Nanobody design against an AbrB/MazE/SpoVT family protein

Target, an AbrB/MazE/SpoVT family DNA-binding domain-containing protein from a Candidatus Aenigmatarchaeota archaeon, or possibly one domain of it: MQLTFTKLDAKGRISIPAHVRNSVGIRNGDRVAFVTKDSKEITILPSISDSTATLTAIMSDHHKGMTRIINILNSHRISVISMESFTLERNEKFECNFVVDLEGYSDIDALKKEIKDGSIEDIEITSS

Starting binder, a 112-residue nanobody (VHH): EVQLVESGGGLVQAGGSLRLSCVASGIDLSDYANAWYRQPPGNERDWVATIYGHVTVYADSVKGRFTVSRDNAKNTLYLQMNSLEPEDTATYYCWDDQSDIWGQGTLVTVSS

A model of the two together, with the target as the first chain:
Amino acid sequence: MQLTFTKLDAKGRISIPAHVRNSVGIRNGDRVAFVTKDSKEITILPSISDSTATLTAIMSDHHKGMTRIINILNSHRISVISMESFTLERNEKFECNFVVDLEGYSDIDALKKEIKDGSIEDIEITSS
Amino acid sequence: EVQLVESGGGLVQAGGSLRLSCVASGIDLSDYANAWYRQPPGNERDWVATIYGHVTVYADSVKGRFTVSRDNAKNTLYLQMNSLEPEDTATYYCWDDQSDIWGQGTLVTVSS
Repeated sequence: MQLTFTKLDAKGRISIPAHVRNSVGIRNGDRVAFVTKDSKEITILPSISDSTATLTAIMSDHHKGMTRIINILNSHRISVISMESFTLERNEKFECNFVVDLEGYSDIDALKKEIKDGSIEDIEITSS
Repeated sequence: EVQLVESGGGLVQAGGSLRLSCVASGIDLSDYANAWYRQPPGNERDWVATIYGHVTVYADSVKGRFTVSRDNAKNTLYLQMNSLEPEDTATYYCWDDQSDIWGQGTLVTVSS
């Protein structure tokens, strides 16, 4: 783990130090995404395309449903940018949200059909 | 042969912290989903957290307190547990999606 300090300016901006940029492969002009969750952490993800979308799935089994979606997305080389899950009905129904990069992938209806099974009750994909 | 070995469990007082480790052999964790589960005494095994690449997701009961991470060079999955509560008492298991293999588990006991 490498610790590096920088300051937030009056407009809420920071500079990513050069050694950090070199370490993770961020270059001038790269498009990046800021991902935040319930924690006090910010993840910066480089090389995000304009083809991002949100995949929302309703499932009865967290383990089976989430893993199935990850494996199918990976099989199509669709990058997962972030995931969140929420309990809708205790122990019975869960919502999982995936932010994905669909660059190079166009058959959304086929993807939805492939993902849907008995444990995944509903699936929607919306452009961001 | 694929093997997952958990360690780092023990007795800790409420409010304390522990870091669990899961060392994998016979398989490379880096390209697949890996997860932590826990089995409280007398109960079913519950999902705790999943990591896939740099993306993490947590069960509602542990969000903000637990952090899953992976060191690909050491082929090791970690679970950092902070602000532990007696309800976190359980045997913790790691799981690998690719092999569908479970470890032997490591016991965490949180005293009040």

The site on the target had a helical side (H62, H63, M66, T67, I70, N71 and N74), a strand side (V80 through T87) and one loop residue, K37. Numbering is sequential along each chain and follows no antibody scheme. All structures and outcomes here were computed, and none came from a measurement.

In the starting design, CDR2 bridged the two sides. Binder Y52 lay against target I70 and V80 and hydrogen-bonded to N74, binder V55 covered target V80 through M83, and binder V57 met target M66 and M83 through S85. In CDR3, W95 rested on target H63 and T67, and D97 hydrogen-bonded to target N71. Framework residues Y37 and W47 met the helical side, while D60 and K63 made hydrogen bonds to the strand. Each variant was compared with the working design, meaning the best one up to that point.

1. Y52Q+T56D reduced predicted binding relative to the starting design. Glutamine can still hydrogen-bond, but it lacks the ring that binder Y52 laid against target I70 and V80. Aspartate put a charge where binder T56 had grazed the nonpolar target M83. The variant could not be placed on the target with confidence, so its new contacts were unknown.

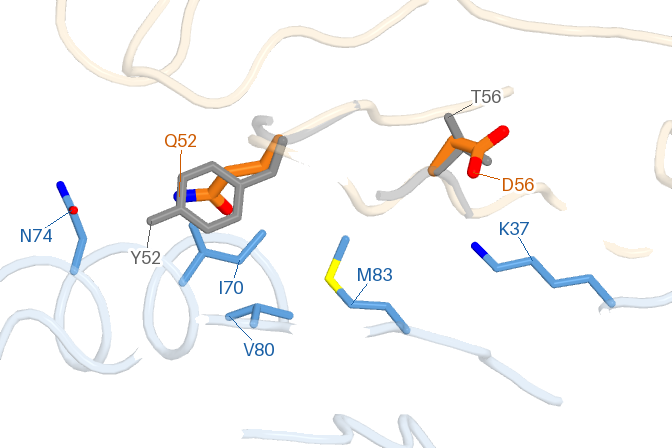
Y52Q+T56D overlaid on the earlier pose, with old side chains gray, new ones orange and target residues, including I70, N74, V80 and M83, blue. Throughout, dashed lines are the polar contacts of just the one model drawn; only those that persist from model to model count as bonds in the text.

2. With Y52E+V57I, predicted binding was reduced. Glutamate brought a negative charge to a position facing target I70 and V80, where shedding its water would probably be costly. Isoleucine was a milder change, adding one carbon beside target M66 and M83. No reliable pose emerged, and the two effects could not be separated.

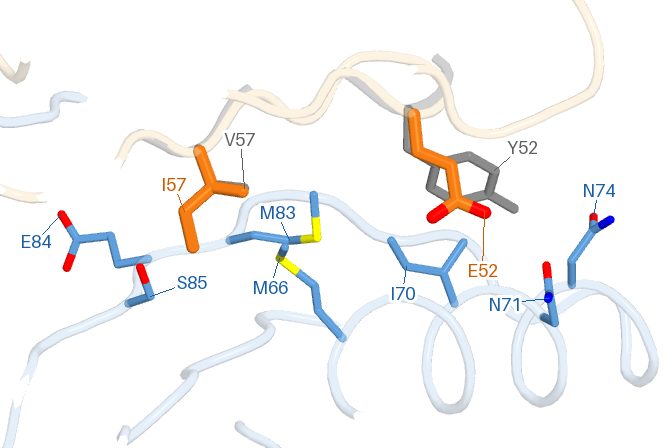
Y52E+V57I overlaid on the earlier pose, near target M66, I70, N74 and M83.

3. Y52V+T56M reduced predicted binding and left the binder's placement uncertain. Valine is nonpolar, but it is probably too short to span target I70 and V80 as tyrosine had, and its side chain cannot hydrogen-bond to N74. A longer side chain at binder position 56, previously on the fringe of target M83, did not rescue the pair.

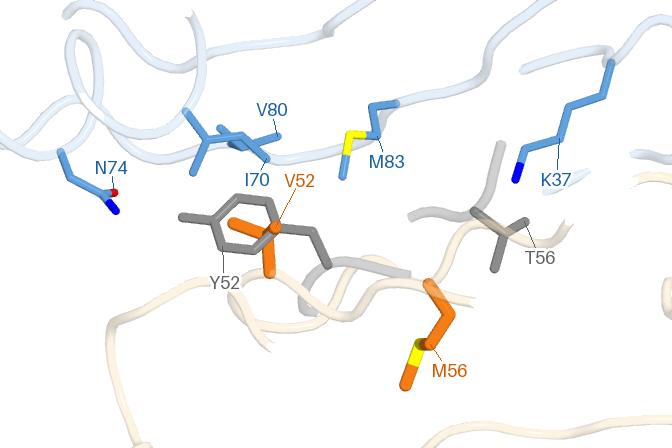
Y52V+T56M with target K37, I70, N74, V80 and M83.

4. For D31Y+Y52H, predicted binding was reduced. Binder D31, in CDR1, had no lasting target contact to lose. Histidine kept a ring at position 52, though a smaller and more polar one that may suit target I70 and V80 less well. Without a dependable model of the complex, this remained an inference.

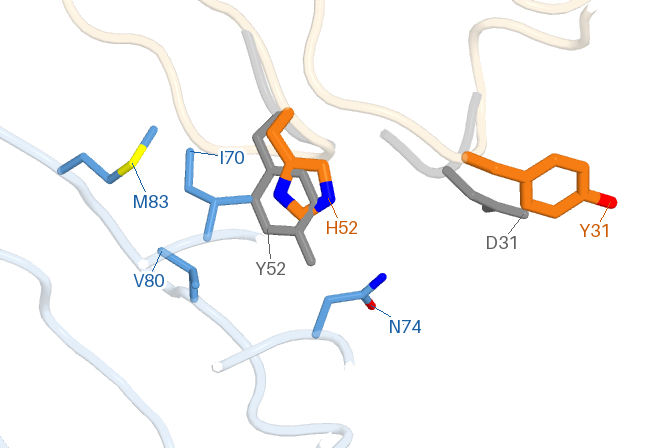
D31Y+Y52H overlaid on the earlier pose, near target I70, N74, V80 and M83.

5. H54R+V55F reduced predicted binding. Both CDR2 positions faced the target strand, where binder H54 had brushed V80 and I81 and binder V55 had lain along V80 through M83. A long, charged arginine and a bulky phenylalanine may have crowded this close approach, but the variant had no trustworthy pose to confirm it.

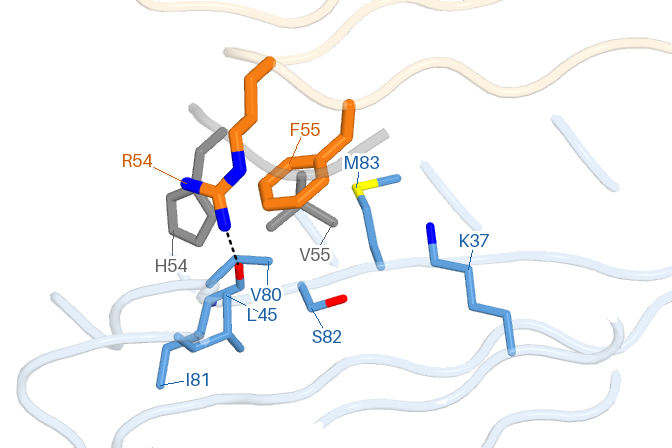
H54R+V55F with target K37, L45 and V80 through M83.

6. V57M+D97Y greatly improved predicted binding, and the variant became the working design. Binder M57 met the same target residues as valine had (M66, M83, E84 and S85), perhaps fitting them more closely with its longer, flexible chain. In CDR3, Y97 traded the aspartate's hydrogen bond to target N71 for packing against M66, T67 and I70, a largely nonpolar surface suited to a ring. Elsewhere, binder Y32 took up a hydrogen bond to target N71 and contact with N74, and binder Y52 reached target M83. Binder W47 and W95 lost their contacts with target M66 and T67 respectively, and binder K63 lost its bond to the target S85 backbone. Fuller nonpolar coverage plausibly outweighed these losses, though neither mutation was tested alone.

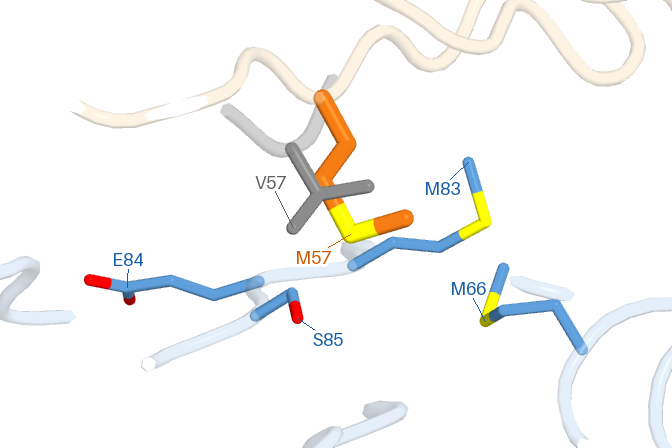
V57M with target M66, M83, E84 and S85.

7. Y32G+M57G reduced predicted binding relative to the new working design. Without a side chain, binder position 32 lost its hold on target N71 and N74, and position 57 kept only a faint contact with target M83. Binder Y37 switched its hydrogen bond from target H63 to H62, and binder T50 settled against target M83. These adjustments apparently could not replace the two missing side chains.

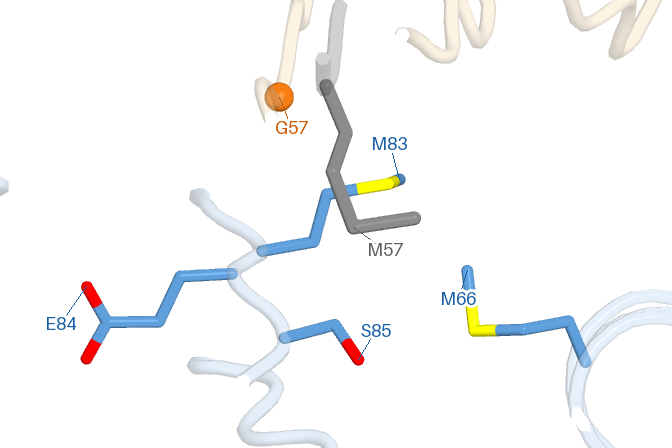
M57G with target M66, M83, E84 and S85.

8. After Y52W+Y97F, predicted binding was greatly reduced. Both positions stayed aromatic, yet the binder could not be placed reliably. Tryptophan may have been too large for the space among target I70, V80 and M83, and it lacks the hydroxyl available to bond with N74. Binder Y97 had shown no hydrogen bond, but a cost from losing its hydroxyl could not be excluded.

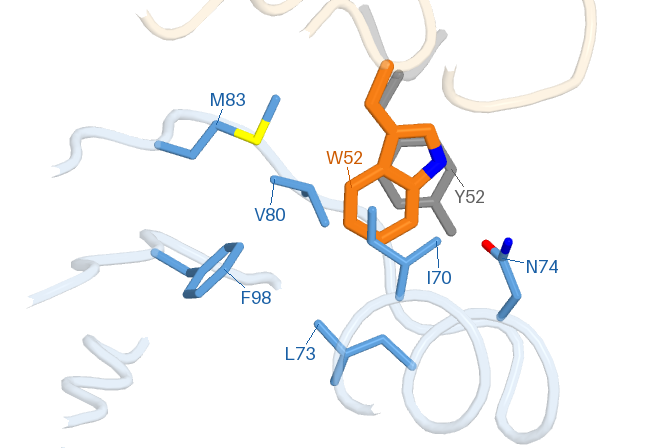
Y52W with target I70, L73, N74, V80, M83 and F98.

9. Y52F+Q98S reduced predicted binding. Binder F52 kept the ring contacts with target I70, V80 and M83 but lost the hydrogen bond to N74. Binder position 98 only skimmed target N71, before and after. The missing hydroxyl was therefore the likelier cause, while the preserved pose suggested that a six-membered ring fitted this spot.

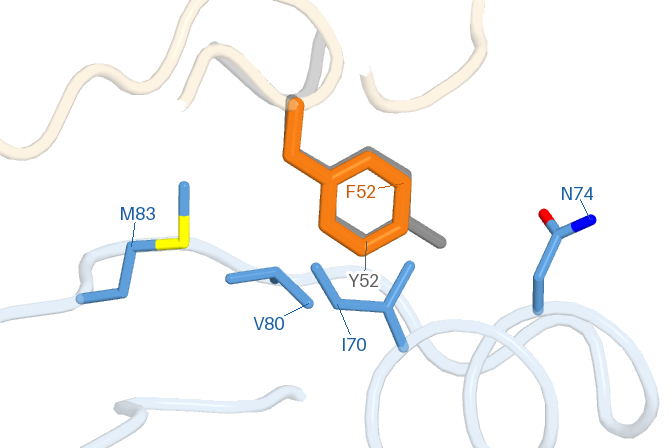
Y52F with target I70, N74, V80 and M83.

10. With Y52R+V55S, predicted binding was sharply reduced. Arginine brought a charge to the nonpolar patch of target I70, V80 and M83. Serine left a small polar group where binder V55 had covered target I81 through M83. Both mutations probably weakened CDR2 packing, although the modelled complex was too uncertain to show how.

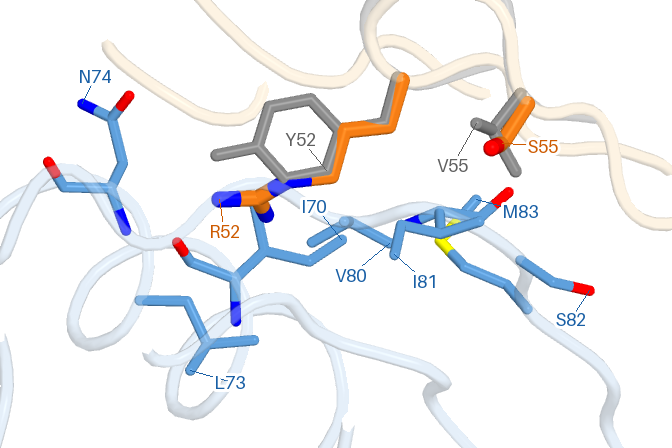
Y52R+V55S overlaid on the earlier pose, near target I70, N74 and V80 through M83.

11. Y32S+T56L greatly reduced predicted binding, and no convincing pose was found. Serine retains a hydroxyl but probably could not reach target N71 or cover N74 as binder Y32 had. Leucine added bulk at binder position 56, which had been in light contact with target K37 and M83. Since the earlier G32 variant had kept a pose, loss of the ring may not have been the whole explanation.

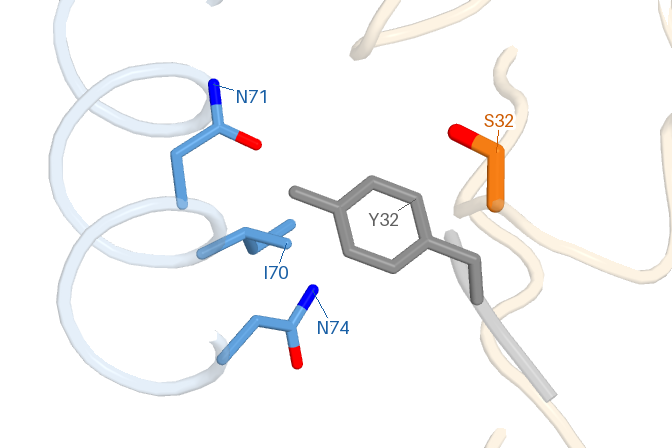
Y32S with target I70, N71 and N74.

12. Y32R+Y52E left predicted binding greatly reduced. The two binder tyrosines had hydrogen-bonded to target N71 and N74 while their rings covered the neighbouring surface. Flexible, charged side chains can offer hydrogen bonds too, but are unlikely to reproduce that flat packing. Their actual contacts could not be established.

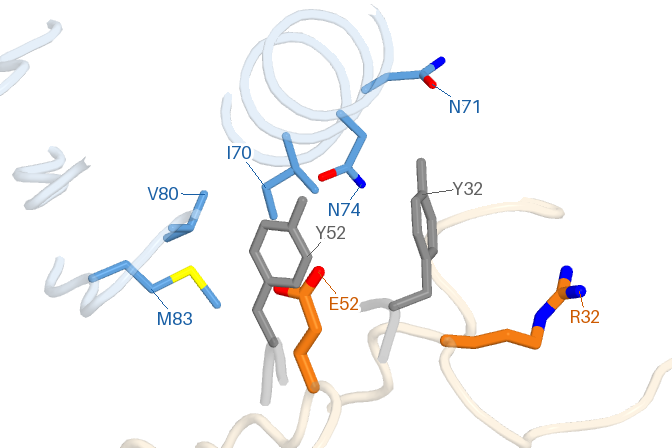
Y32R+Y52E with target I70, N71, N74, V80 and M83.

13. For T50M+Y52N, predicted binding was much reduced, with no well-defined pose. Binder T50 had sat just within reach of target I70 and M83, and methionine may have overfilled that gap. Asparagine at binder position 52 is short and polar, so it probably covered little of the surface that tyrosine had occupied.

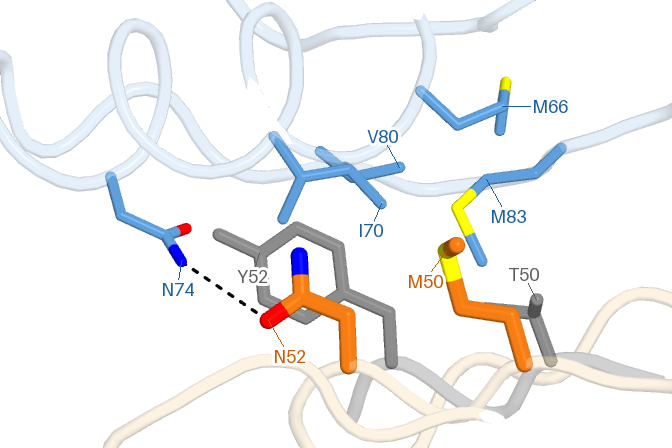
T50M+Y52N with target M66, I70, N74, V80 and M83.

14. Y52R+M57E greatly reduced predicted binding. Binder Y52 and M57 had both leaned on target M83 and between them covered M66, I70 and V80. Placing two charges over this nonpolar stretch was a likely cause of the loss, but the binder's position was too doubtful to read new contacts.

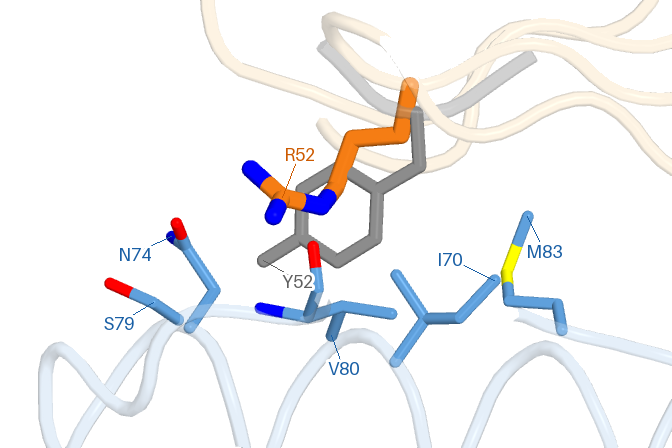
Y52R overlaid on the earlier pose, near target I70, N74, V80 and M83.

15. With V55P+Y58F, predicted binding was improved, and both mutations joined the working design. Binder P55 lay against target V80, I81 and S82, whereas valine had met I81, S82 and M83. Binder F58 made a glancing contact with target S85, where tyrosine had made no steady one. Binder T50 now rested on target M83, and framework D60 and K63 formed hydrogen bonds to target T87 and the S85 backbone respectively. Proline is compact and restricts the backbone, so it may have steadied CDR2 along the strand, but its share could not be separated from that of F58.

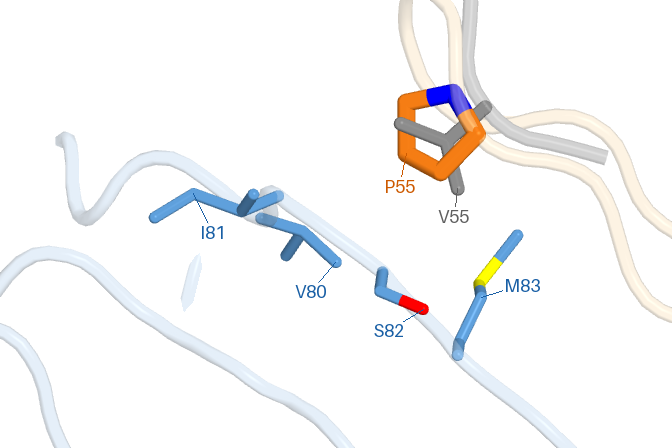
V55P with target V80, I81, S82 and M83.

16. D31P+A33W greatly reduced predicted binding against this working design. Binder A33 had tucked its methyl group against target I70, probably leaving little room for tryptophan. Binder D31 had only brushed target N74, but proline there could have bent CDR1 and displaced the neighbouring Y32. No credible pose was available to distinguish these possibilities.

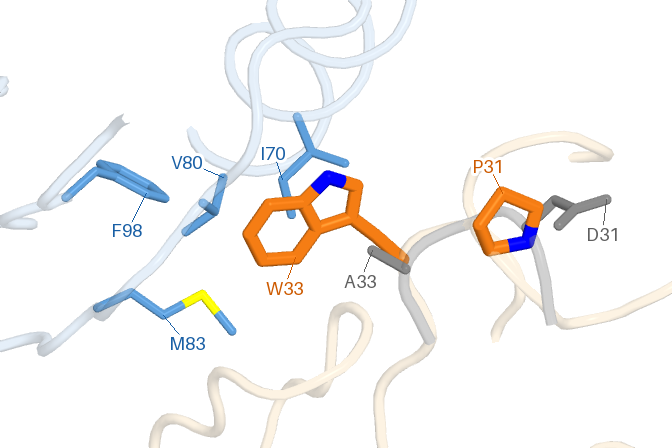
D31P+A33W overlaid on the earlier pose, near target I70, V80, M83 and F98.

17. After A33W+S99G, predicted binding was greatly reduced, and the binder's placement was unresolved. Binder S99 had made no persistent target contact, although glycine could have loosened CDR3. Because this variant and the previous one shared A33W and a large loss, crowding at target I70 was the simplest reading.

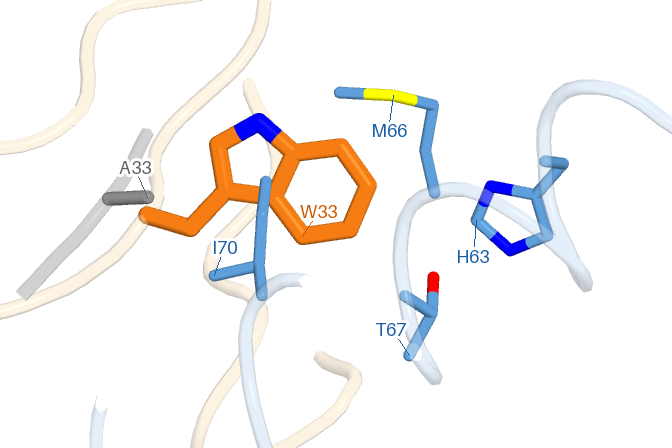
A33W with target H63, M66, T67 and I70.

The best design overall was variant 15, carrying V55P+M57 and the other accepted mutations, in full V55P+V57M+Y58F+D97Y. Its predicted binding was greatly improved over the start, and its interface was modelled with moderate confidence.

Final sequence: EVQLVESGGGLVQAGGSLRLSCVASGIDLSDYANAWYRQPPGNERDWVATIYGHPTMFADSVKGRFTVSRDNAKNTLYLQMNSLEPEDTATYYCWDYQSDIWGQGTLVTVSS

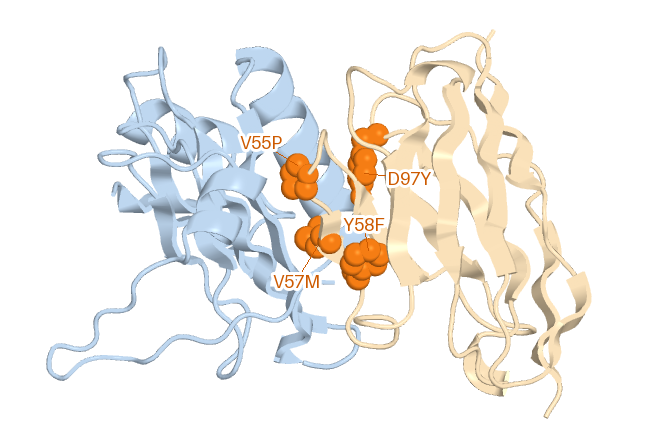
The final complex, with the target pale blue, the binder pale orange and side chains that differ from the start as orange spheres.

The predictions favored a binder that covered the nonpolar patch of target M66, I70, V80 and M83 and made hydrogen bonds around its rim. Binder Y52 did both, with its ring on the patch and a bond to target N74, and every variant that replaced it fared worse. Tyrosine also suited binder position 32, beside target N71 and N74, and position 97, over the helix. Along the strand, the favored binder residues were a compact proline at 55 and a flexible, nonpolar methionine at 57, with phenylalanine at 58 on the margin. Small side chains suited binder positions 33 and 50. Binder Y37, W47, W95 and W102 gathered around target H62 and H63, while binder D60 and K63 bonded to the far end of the strand.

The predictions disfavored charges over the nonpolar patch, removal of side chains at binder positions 32 and 57, and large aromatics at 33 and 55, as well as tryptophan at 52. Because all mutations came in pairs, each of these single-position preferences remained an inference.